# A nanobody against a TPM domain protein

The starting design is a 114-residue nanobody that sits against a largely helical face of a TPM domain-containing protein from Betaproteobacteria.

Target sequence: MLQLWIRWLRHRWADDAVRQLPSGLSDRLAAHVRRGERTHSGEIRVSIESALPGSYLLQSAGMKTLVRQRAVDEFSRLRVWDTEYNNGVLIYLCLAERAIELVADRGIQHKVDDTYWAELIGTLGESLQAGRWETGLCTAIDAVSQTLQTHFPLASGQHNPNELSDTPSIR

Starting nanobody: QVQLQESGGGLVQAGGSLRLSCAASGSTISKLQMGWYRQAPGKQREFVAISFGSRQHYAGSVKGRFTISRDNAKNTVYLQMNSLEPEDTAVYYCNVIVLGENYWGQGTQVTVSA

Modelled complex:
Amino acid sequence: MLQLWIRWLRHRWADDAVRQLPSGLSDRLAAHVRRGERTHSGEIRVSIESALPGSYLLQSAGMKTLVRQRAVDEFSRLRVWDTEYNNGVLIYLCLAERAIELVADRGIQHKVDDTYWAELIGTLGESLQAGRWETGLCTAIDAVSQTLQTHFPLASGQHNPNELSDTPSIR
Amino acid sequence: QVQLQESGGGLVQAGGSLRLSCAASGSTISKLQMGWYRQAPGKQREFVAISFGSRQHYAGSVKGRFTISRDNAKNTVYLQMNSLEPEDTAVYYCNVIVLGENYWGQGTQVTVSA
Repeated sequence: MLQLWIRWLRHRWADDAVRQLPSGLSDRLAAHVRRGERTHSGEIRVSIESALPGSYLLQSAGMKTLVRQRAVDEFSRLRVWDTEYNNGVLIYLCLAERAIELVADRGIQHKVDDTYWAELIGTLGESLQAGRWETGLCTAIDAVSQTLQTHFPLASGQHNPNELSDTPSIR
Repeated sequence: QVQLQESGGGLVQAGGSLRLSCAASGSTISKLQMGWYRQAPGKQREFVAISFGSRQHYAGSVKGRFTISRDNAKNTVYLQMNSLEPEDTAVYYCNVIVLGENYWGQGTQVTVSA
């Protein structure tokens, strides 16, 4: 009960935290993702939220579980699953929890070891804590792009077959 | 503008060793994922190894024989190749993606004789 009340207050105070993000970040991240897509057949999406929806906060599960659940739900909502080779990747940030999640579809998840995503998230987290939002996110996108290039390269003259929006979801 | 320059290739007998170097300029590599790829004559370029933070990932055909490392002070990434086989003969390329742009070096030839 007290834990639920504390999480509600934290999310209410973080309600507009995304307004503190650098101006133009969304457009620059979209361009960054699009440039990387010239090298691989996968999809990379970014989703940044100030806070979890209230419906998640009513659940009794631990906050780590709820943030992960939200990231998986965002993966579905943004249709990151909609790729020919199941090679979509979502980078999700919940600012209220200072949490980062990465959701990789099963086609790419099986191509890397158990700790790869954790170290990528850790590196991104260090950049965000230092206030380097754009640099951190761009570096994470570049690393995922290179990993996708490794396992799902495009042949010379081919285009990425995925036509999904590259624009980050920022709410 | 990132530039990558490979070196250290050459002719070596099967079972031998070589160490490739990739010197980078125009960007600091310490926070970047750096990769090695190779292209044998008449074949598509293939993945060899990548390094990111404290992690390394290798192609199955080279795992246990090749080691990727880096020297951030020299802005250089290395590929130590041991127990070389004739099938390792290829041009080896260094690669990085920075700000969404894909950069490749000119390549260094590695030839492994039987």

Residues are numbered sequentially along each chain, not by an antibody scheme. The nanobody's CDR3 lies across two target helices, one bearing His32, Arg35 and Thr39, the other Asp142, Gln146 and Gln149. CDR2 reaches the target's Lys111, Glu119 and Leu120. The binder's Gln33, in CDR1, hydrogen-bonds to target Tyr116, Gln146 and Thr147, while its framework residues Tyr37 and Phe47 meet target Thr150.

All structures here are computed, and the effect of each swap is inferred from a prediction of the interface rather than measured. Each step changes the parent, meaning the best design so far.

## The CDR3 and CDR2 contacts

Q: What does I97F, in CDR3, do to the starting design?

A: Predicted affinity decreases sharply. The binder's Ile97 packs against the target's Asp142, Ser145 and Gln146, whereas the phenylalanine variant cannot be placed reliably. A rigid ring may fit this helical surface less well than a compact, branched side chain.

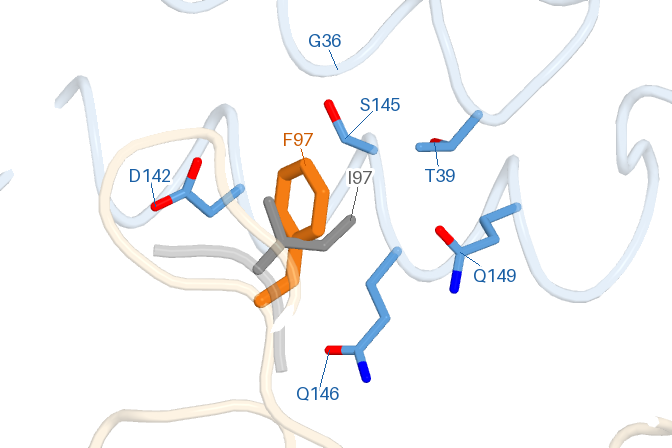
I97F near target Asp142, Ser145 and Gln146, with the old side chain gray, the new one orange and target residues blue. The close-ups each come from a single predicted structure, whose polar contacts are dashed; the text counts only contacts that most of the models share.

Q: How does I97Y fare at the same position?

A: It also brings a large decrease in predicted affinity, with no dependable pose. Tyrosine adds a hydroxyl that could hydrogen-bond to the polar target residues nearby, but it keeps the ring, the likely shared problem.

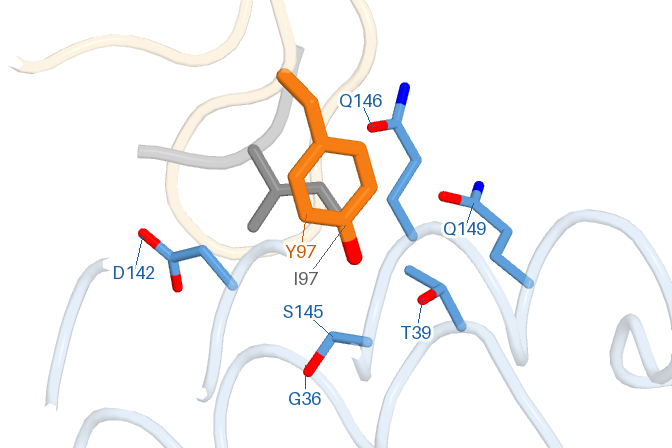
I97Y with target Thr39, Asp142, Ser145 and Gln146.

Q: What happens with H57L in CDR2?

A: Predicted affinity decreases steeply. The binder's His57 hydrogen-bonds to the backbone of target Lys111, which a leucine side chain cannot do. This suggests that a polar group is useful here, although the variant's placement is too uncertain to show what changes.

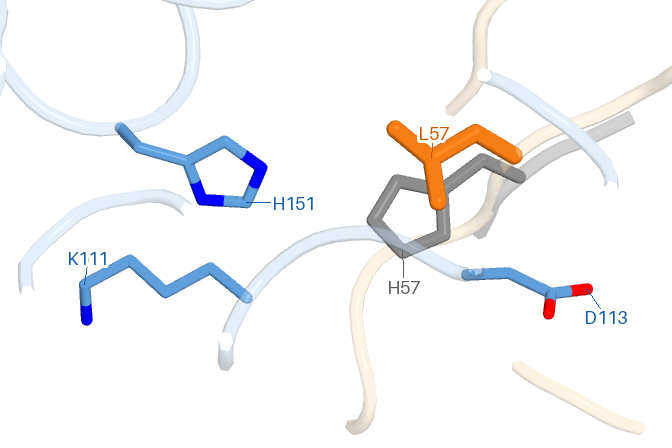
H57L beside target Lys111, Asp113 and His151.

Q: What comes of pairing S54D in CDR2 with G100N in CDR3?

A: The pair greatly decreases predicted affinity and leaves the pose unresolved. In the parent, Ser54 hydrogen-bonds to target Glu119, and the backbone of Gly100 bonds to target His32 and Asp142. Aspartate could repel the glutamate, and asparagine could crowd the close backbone approach, but this step cannot separate the two.

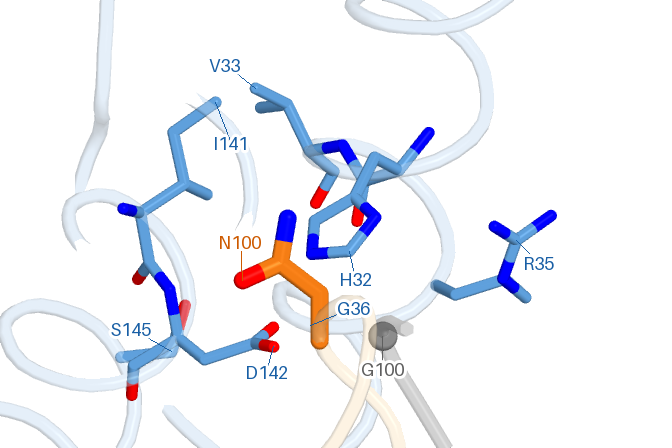
G100N, with the variant laid onto the earlier pose, near target His32, Arg35, Gly36 and Asp142.

Q: What about V98R and L99D together in CDR3?

A: Predicted affinity increases, and this design becomes the parent. Binder residue 98 only grazes target Asp142, as valine or as arginine. Asp99 keeps the backbone hydrogen bonds to target Arg35 and Asp142, but gives up leucine's packing on His32 and brings a negative charge close to Asp142.

Elsewhere, the binder's Phe52 gains contact with target Leu124, and His57 loses its bond to Lys111. These contacts do not readily explain the gain, and neither swap can take the credit alone.

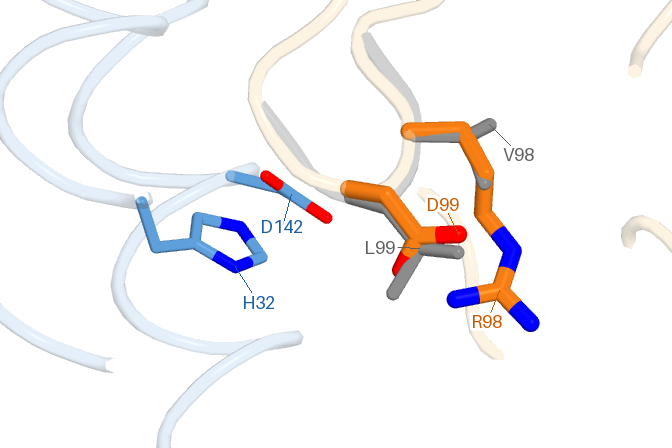
V98R and L99D with target His32 and Asp142.

Q: How does Q56S in CDR2 affect the new parent?

A: It increases predicted affinity and is carried forward. Neither glutamine nor serine makes a lasting contact with the target here. The smaller residue might help the loop settle, but the contacts offer no explanation.

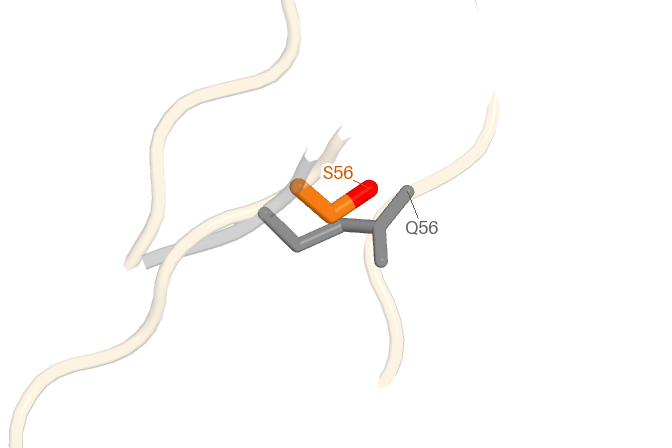
Q56S, with no target residue close enough to be drawn.

Q: What does I97F do alongside Arg98, Asp99 and Ser56?

A: Predicted affinity decreases by a wide margin. In this parent, Ile97 also packs on target Thr39, so it touches both helices beneath CDR3. Phenylalanine again yields no trustworthy pose, suggesting that the changes next door have not made room for a ring.

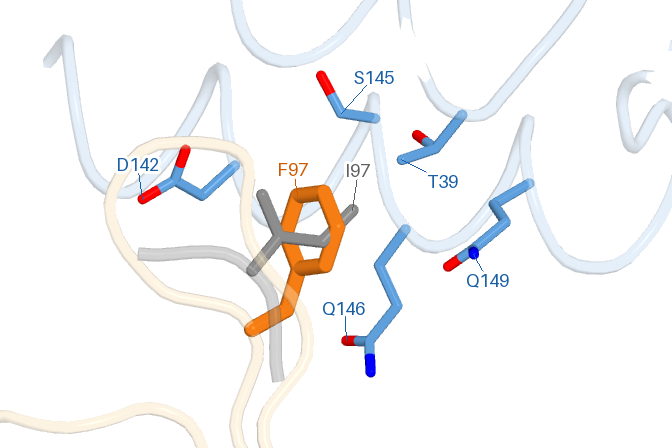
I97F among target Thr39, Asp142, Ser145 and Gln146.

## CDR1 and the neighboring loops

Q: What follows from the charge reversal K31D in CDR1?

A: Predicted affinity decreases. The binder's Lys31 lies near the like-charged target Arg132, so an acid might seem a natural fit, yet Asp31 only brushes target Thr139. The binder's Arg55 gains a salt bridge to target Glu126, but Gln33 loses its hydrogen bonds to target Tyr116 and the Ala143 backbone, along with its own backbone bond to Gln146. Those losses may outweigh any relief from repulsion.

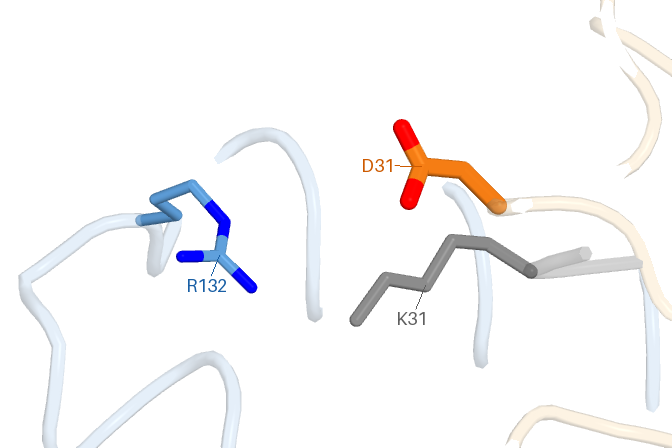
K31D with target Arg132.

Q: Where does R55I in CDR2 lead?

A: Predicted affinity is essentially unchanged, and the parent stays. The binder's Arg55 packs on target Glu119 and forms a salt bridge with it. Isoleucine gives up the charge pair but packs on Thr115, Tyr116 and Glu119, while the binder's His57 gains contact with target Val112. The added packing plausibly offsets the lost salt bridge.

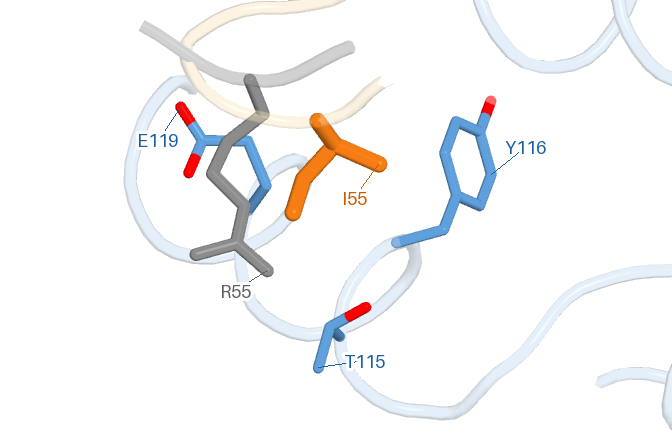
R55I against target Thr115, Tyr116 and Glu119.

Q: What is the effect of V96Y in CDR3?

A: A large decrease in predicted affinity follows. The binder's Val96 has only a glancing contact with target Gln146, and the tyrosine variant has no reliable placement. The bulky ring may disturb the loop between Asn95 and Ile97, both of which engage the target.

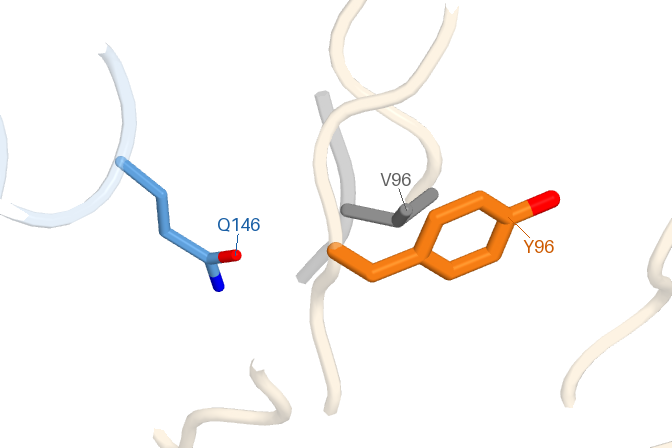
V96Y near target Gln146.

Q: How does the design respond to G100W in CDR3?

A: Predicted affinity decreases heavily, and no convincing pose emerges. The parent's Gly100 uses its backbone to hydrogen-bond to target His32, Asp142 and the backbone of Gly36. Such a close approach probably depends on having no side chain, a reading that also fits the earlier pair containing G100N.

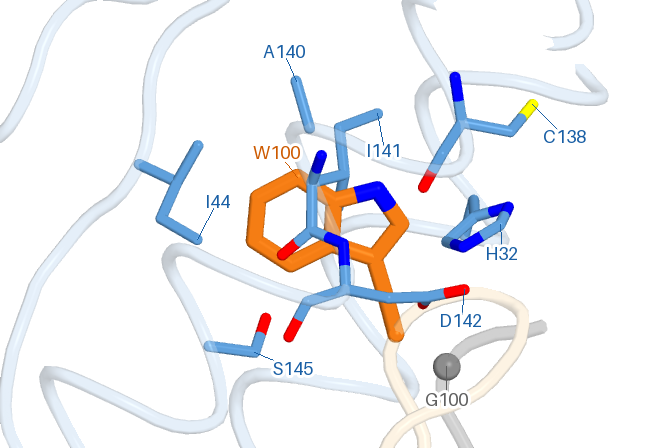
G100W, with the variant laid onto the earlier pose, near target His32, Ile141, Asp142 and Ser145.

Q: What does the polar swap I97Q do?

A: It decreases predicted affinity greatly. Gln97 hydrogen-bonds to target Thr39 and still packs on Ser145 and Gln146, but isoleucine's packing on Thr39 and Asp142 is gone. A new salt bridge from binder Lys31 to target Glu126 does not make up the difference. Together with the aromatic variants, this suggests that the site needs both a compact shape and a nonpolar surface.

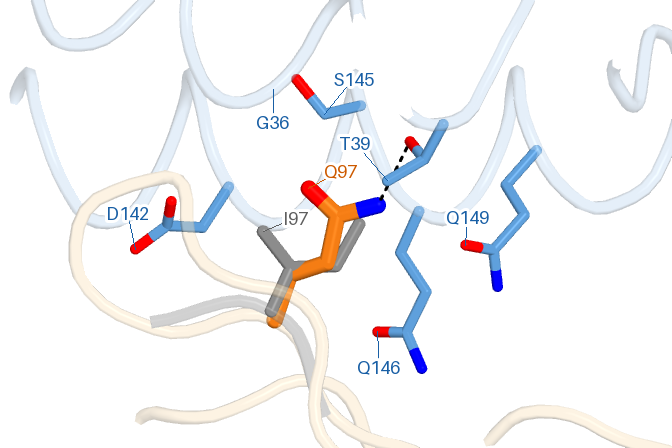
I97Q with target Thr39, Asp142, Ser145 and Gln146.

## CDR2 and the helix bearing target Tyr116

Q: What happens when CDR2 takes F52L?

A: Predicted affinity increases, making this the new parent. The binder's Phe52 packs on target Leu120, Thr123 and Thr139. Leucine keeps Leu120 and Thr123 and trades Thr139 for Tyr116 and Glu119, so the smaller hydrophobic side chain seems to nest better along this helix.

Other packing appears too: binder Arg55 on target Tyr116, Ile50 on Thr150 and Tyr37 on Gln149. The gain comes despite lost hydrogen bonds from binder Gln33 to target Gln146 and from Tyr37 to Thr150, and a lost salt bridge from Glu101 to Arg35.

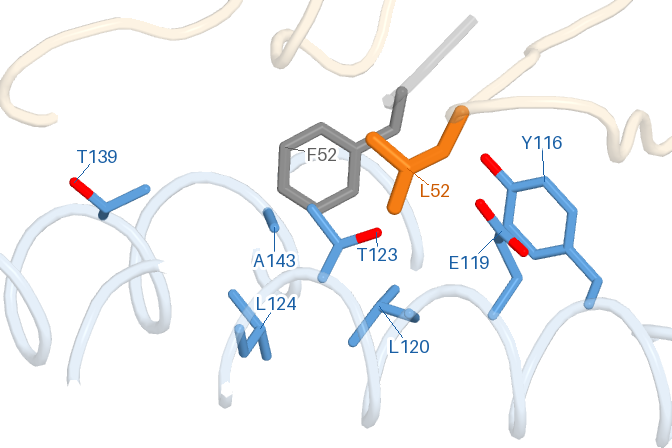
F52L with target Tyr116, Glu119, Leu120, Thr123 and Thr139.

Q: And S51V, one position earlier?

A: Here predicted affinity decreases. The binder's Ser51 lightly touches target Tyr116, while valine makes no persistent contact. The binder's Gln33 now bonds to target Gln146 through its side chain instead of its backbone. These small changes leave the cause unclear.

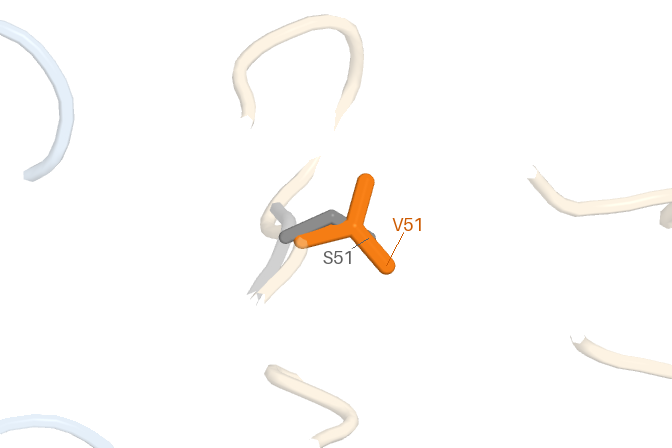
S51V, with the old binder laid onto the new pose and no target residue close enough to be drawn.

## CDR1 and CDR3 against the helix bearing target Gln146

Q: How does K31D fare with Leu52 in place?

A: Predicted affinity again decreases. Lys31 skims target Thr123 and Asp31 skims Thr139, so neither does much directly. Hydrogen bonds are gained elsewhere, including binder Tyr37 to target Thr150, but packing is lost from binder Gln33 on target Tyr116, Tyr37 on Gln149 and Ile50 on Thr150. As before, the swap seems to act indirectly, loosening Gln33's contact with Tyr116.

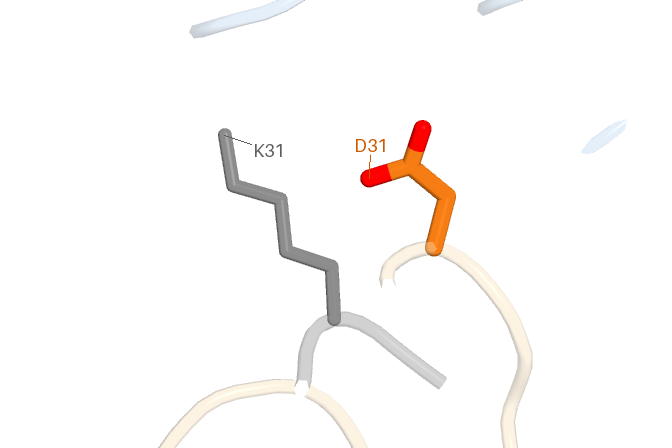
K31D, with no target residue close enough to be drawn.

Q: What does I97F do in this parent?

A: The decrease in predicted affinity is large. This time the ring can be placed, and it touches all of isoleucine's partners plus target Gly36. However, the binder's Asn95 loses its backbone bond to target Gln146, and Tyr37 and Ile50 lose their packing on Gln149 and Thr150. The ring may gain local contact by pushing other parts of the binder out of position.

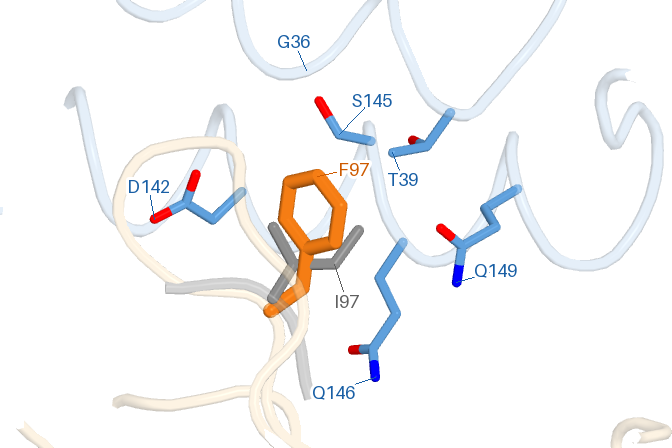
I97F with target Gly36, Thr39, Asp142, Ser145 and Gln146.

Q: What results from combining K31D and Q33N in CDR1?

A: Together they decrease predicted affinity. Asp31 packs on target Thr135 and bonds to Thr139 through its backbone. The shorter Asn33 keeps the backbone bond to target Gln146 and adds a bond to the Thr139 backbone, but loses glutamine's links to Tyr116, Ala143 and Thr147. The binder's Phe47 also leaves target Thr150. Glutamine's reach may matter, but K31D is unfavorable by itself, so the effect of Q33N is uncertain.

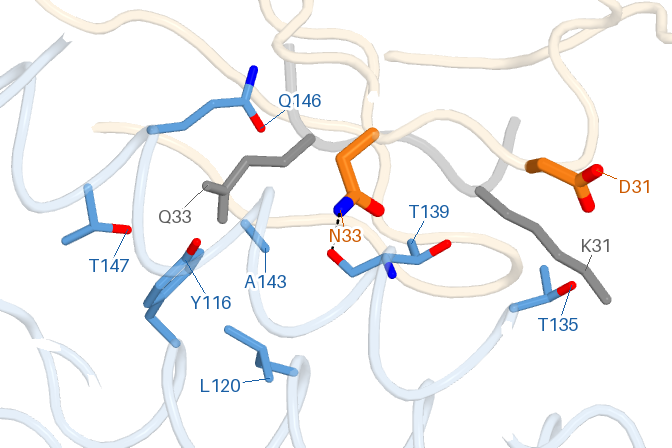
K31D and Q33N with target Tyr116, Thr135, Thr139, Ala143, Gln146 and Thr147.

Q: What about K31D together with I97F?

A: Predicted affinity decreases sharply. The binder shifts on the target, with Asp31 meeting target Thr135 and Thr139, and Phe97 lacking isoleucine's contact with Thr39. The binder's Ser54 gains a hydrogen bond to target Glu126, while Gln33 trades Tyr116 and Ala143 for the Thr139 backbone. Each swap is unfavorable alone, and the pair shows no sign of compensating.

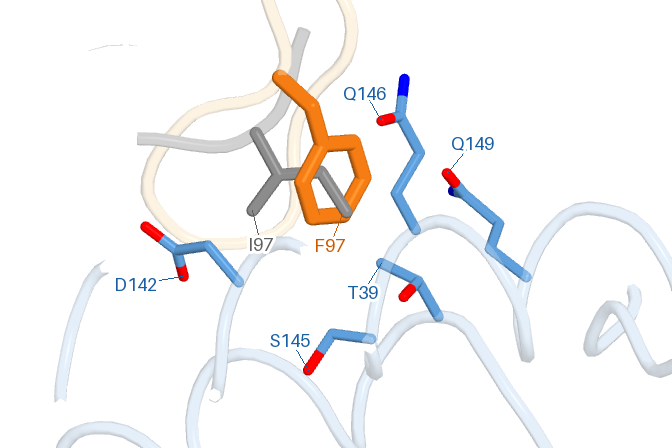
I97F near target Thr39, Asp142, Ser145 and Gln146.

## The interface as a whole

The best design carries F52L, Q56S, V98R and L99D. Its predicted affinity is far higher than that of the start, and its interface is modelled with confidence.

Best design: QVQLQESGGGLVQAGGSLRLSCAASGSTISKLQMGWYRQAPGKQREFVAISLGSRSHYAGSVKGRFTISRDNAKNTVYLQMNSLEPEDTAVYYCNVIRDGENYWGQGTQVTVSA

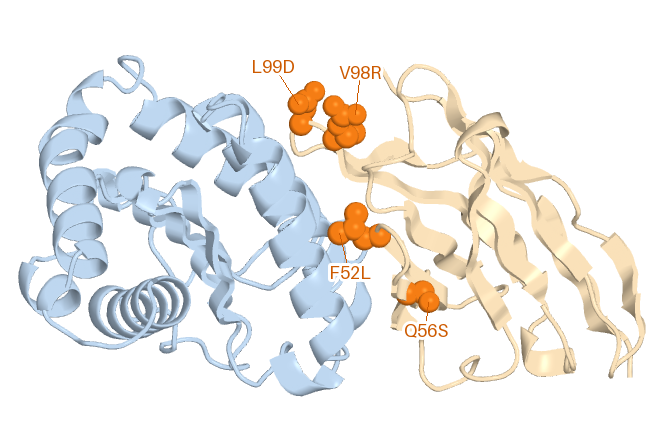
The whole final complex, with the target pale blue, the binder pale orange and the side chains that differ from the start shown as orange spheres.

In CDR3, the predictions favor a compact, nonpolar isoleucine at binder position 97, between target Thr39 and the helix bearing Asp142 and Gln146. They favor glycine at 100, where the backbone bonds to target His32 and Asp142. Arg98 and Asp99 are supported only as a pair.

In CDR2, they favor leucine over phenylalanine at 52, against target Tyr116, Glu119, Leu120 and Thr123, and a hydrogen-bonding histidine at 57. Position 55 accepts arginine or isoleucine. Serine is preferred at 51 and 56, for reasons the contacts leave open.

The binder's Gln33 and Asn95 supply hydrogen bonds around target Gln146, while Tyr37, Phe47 and Ile50 cover target Gln149 and Thr150. Of these, only Gln33 is varied, and never alone.

The predictions argue against aromatic rings at binder positions 96, 97 and 100, glutamine at 97, leucine at 57, aspartate at 31, and the pairing of Asp54 with Asn100. Overall, they favor modest side chains that fit closely along the target's helices and leave the neighboring contacts in place.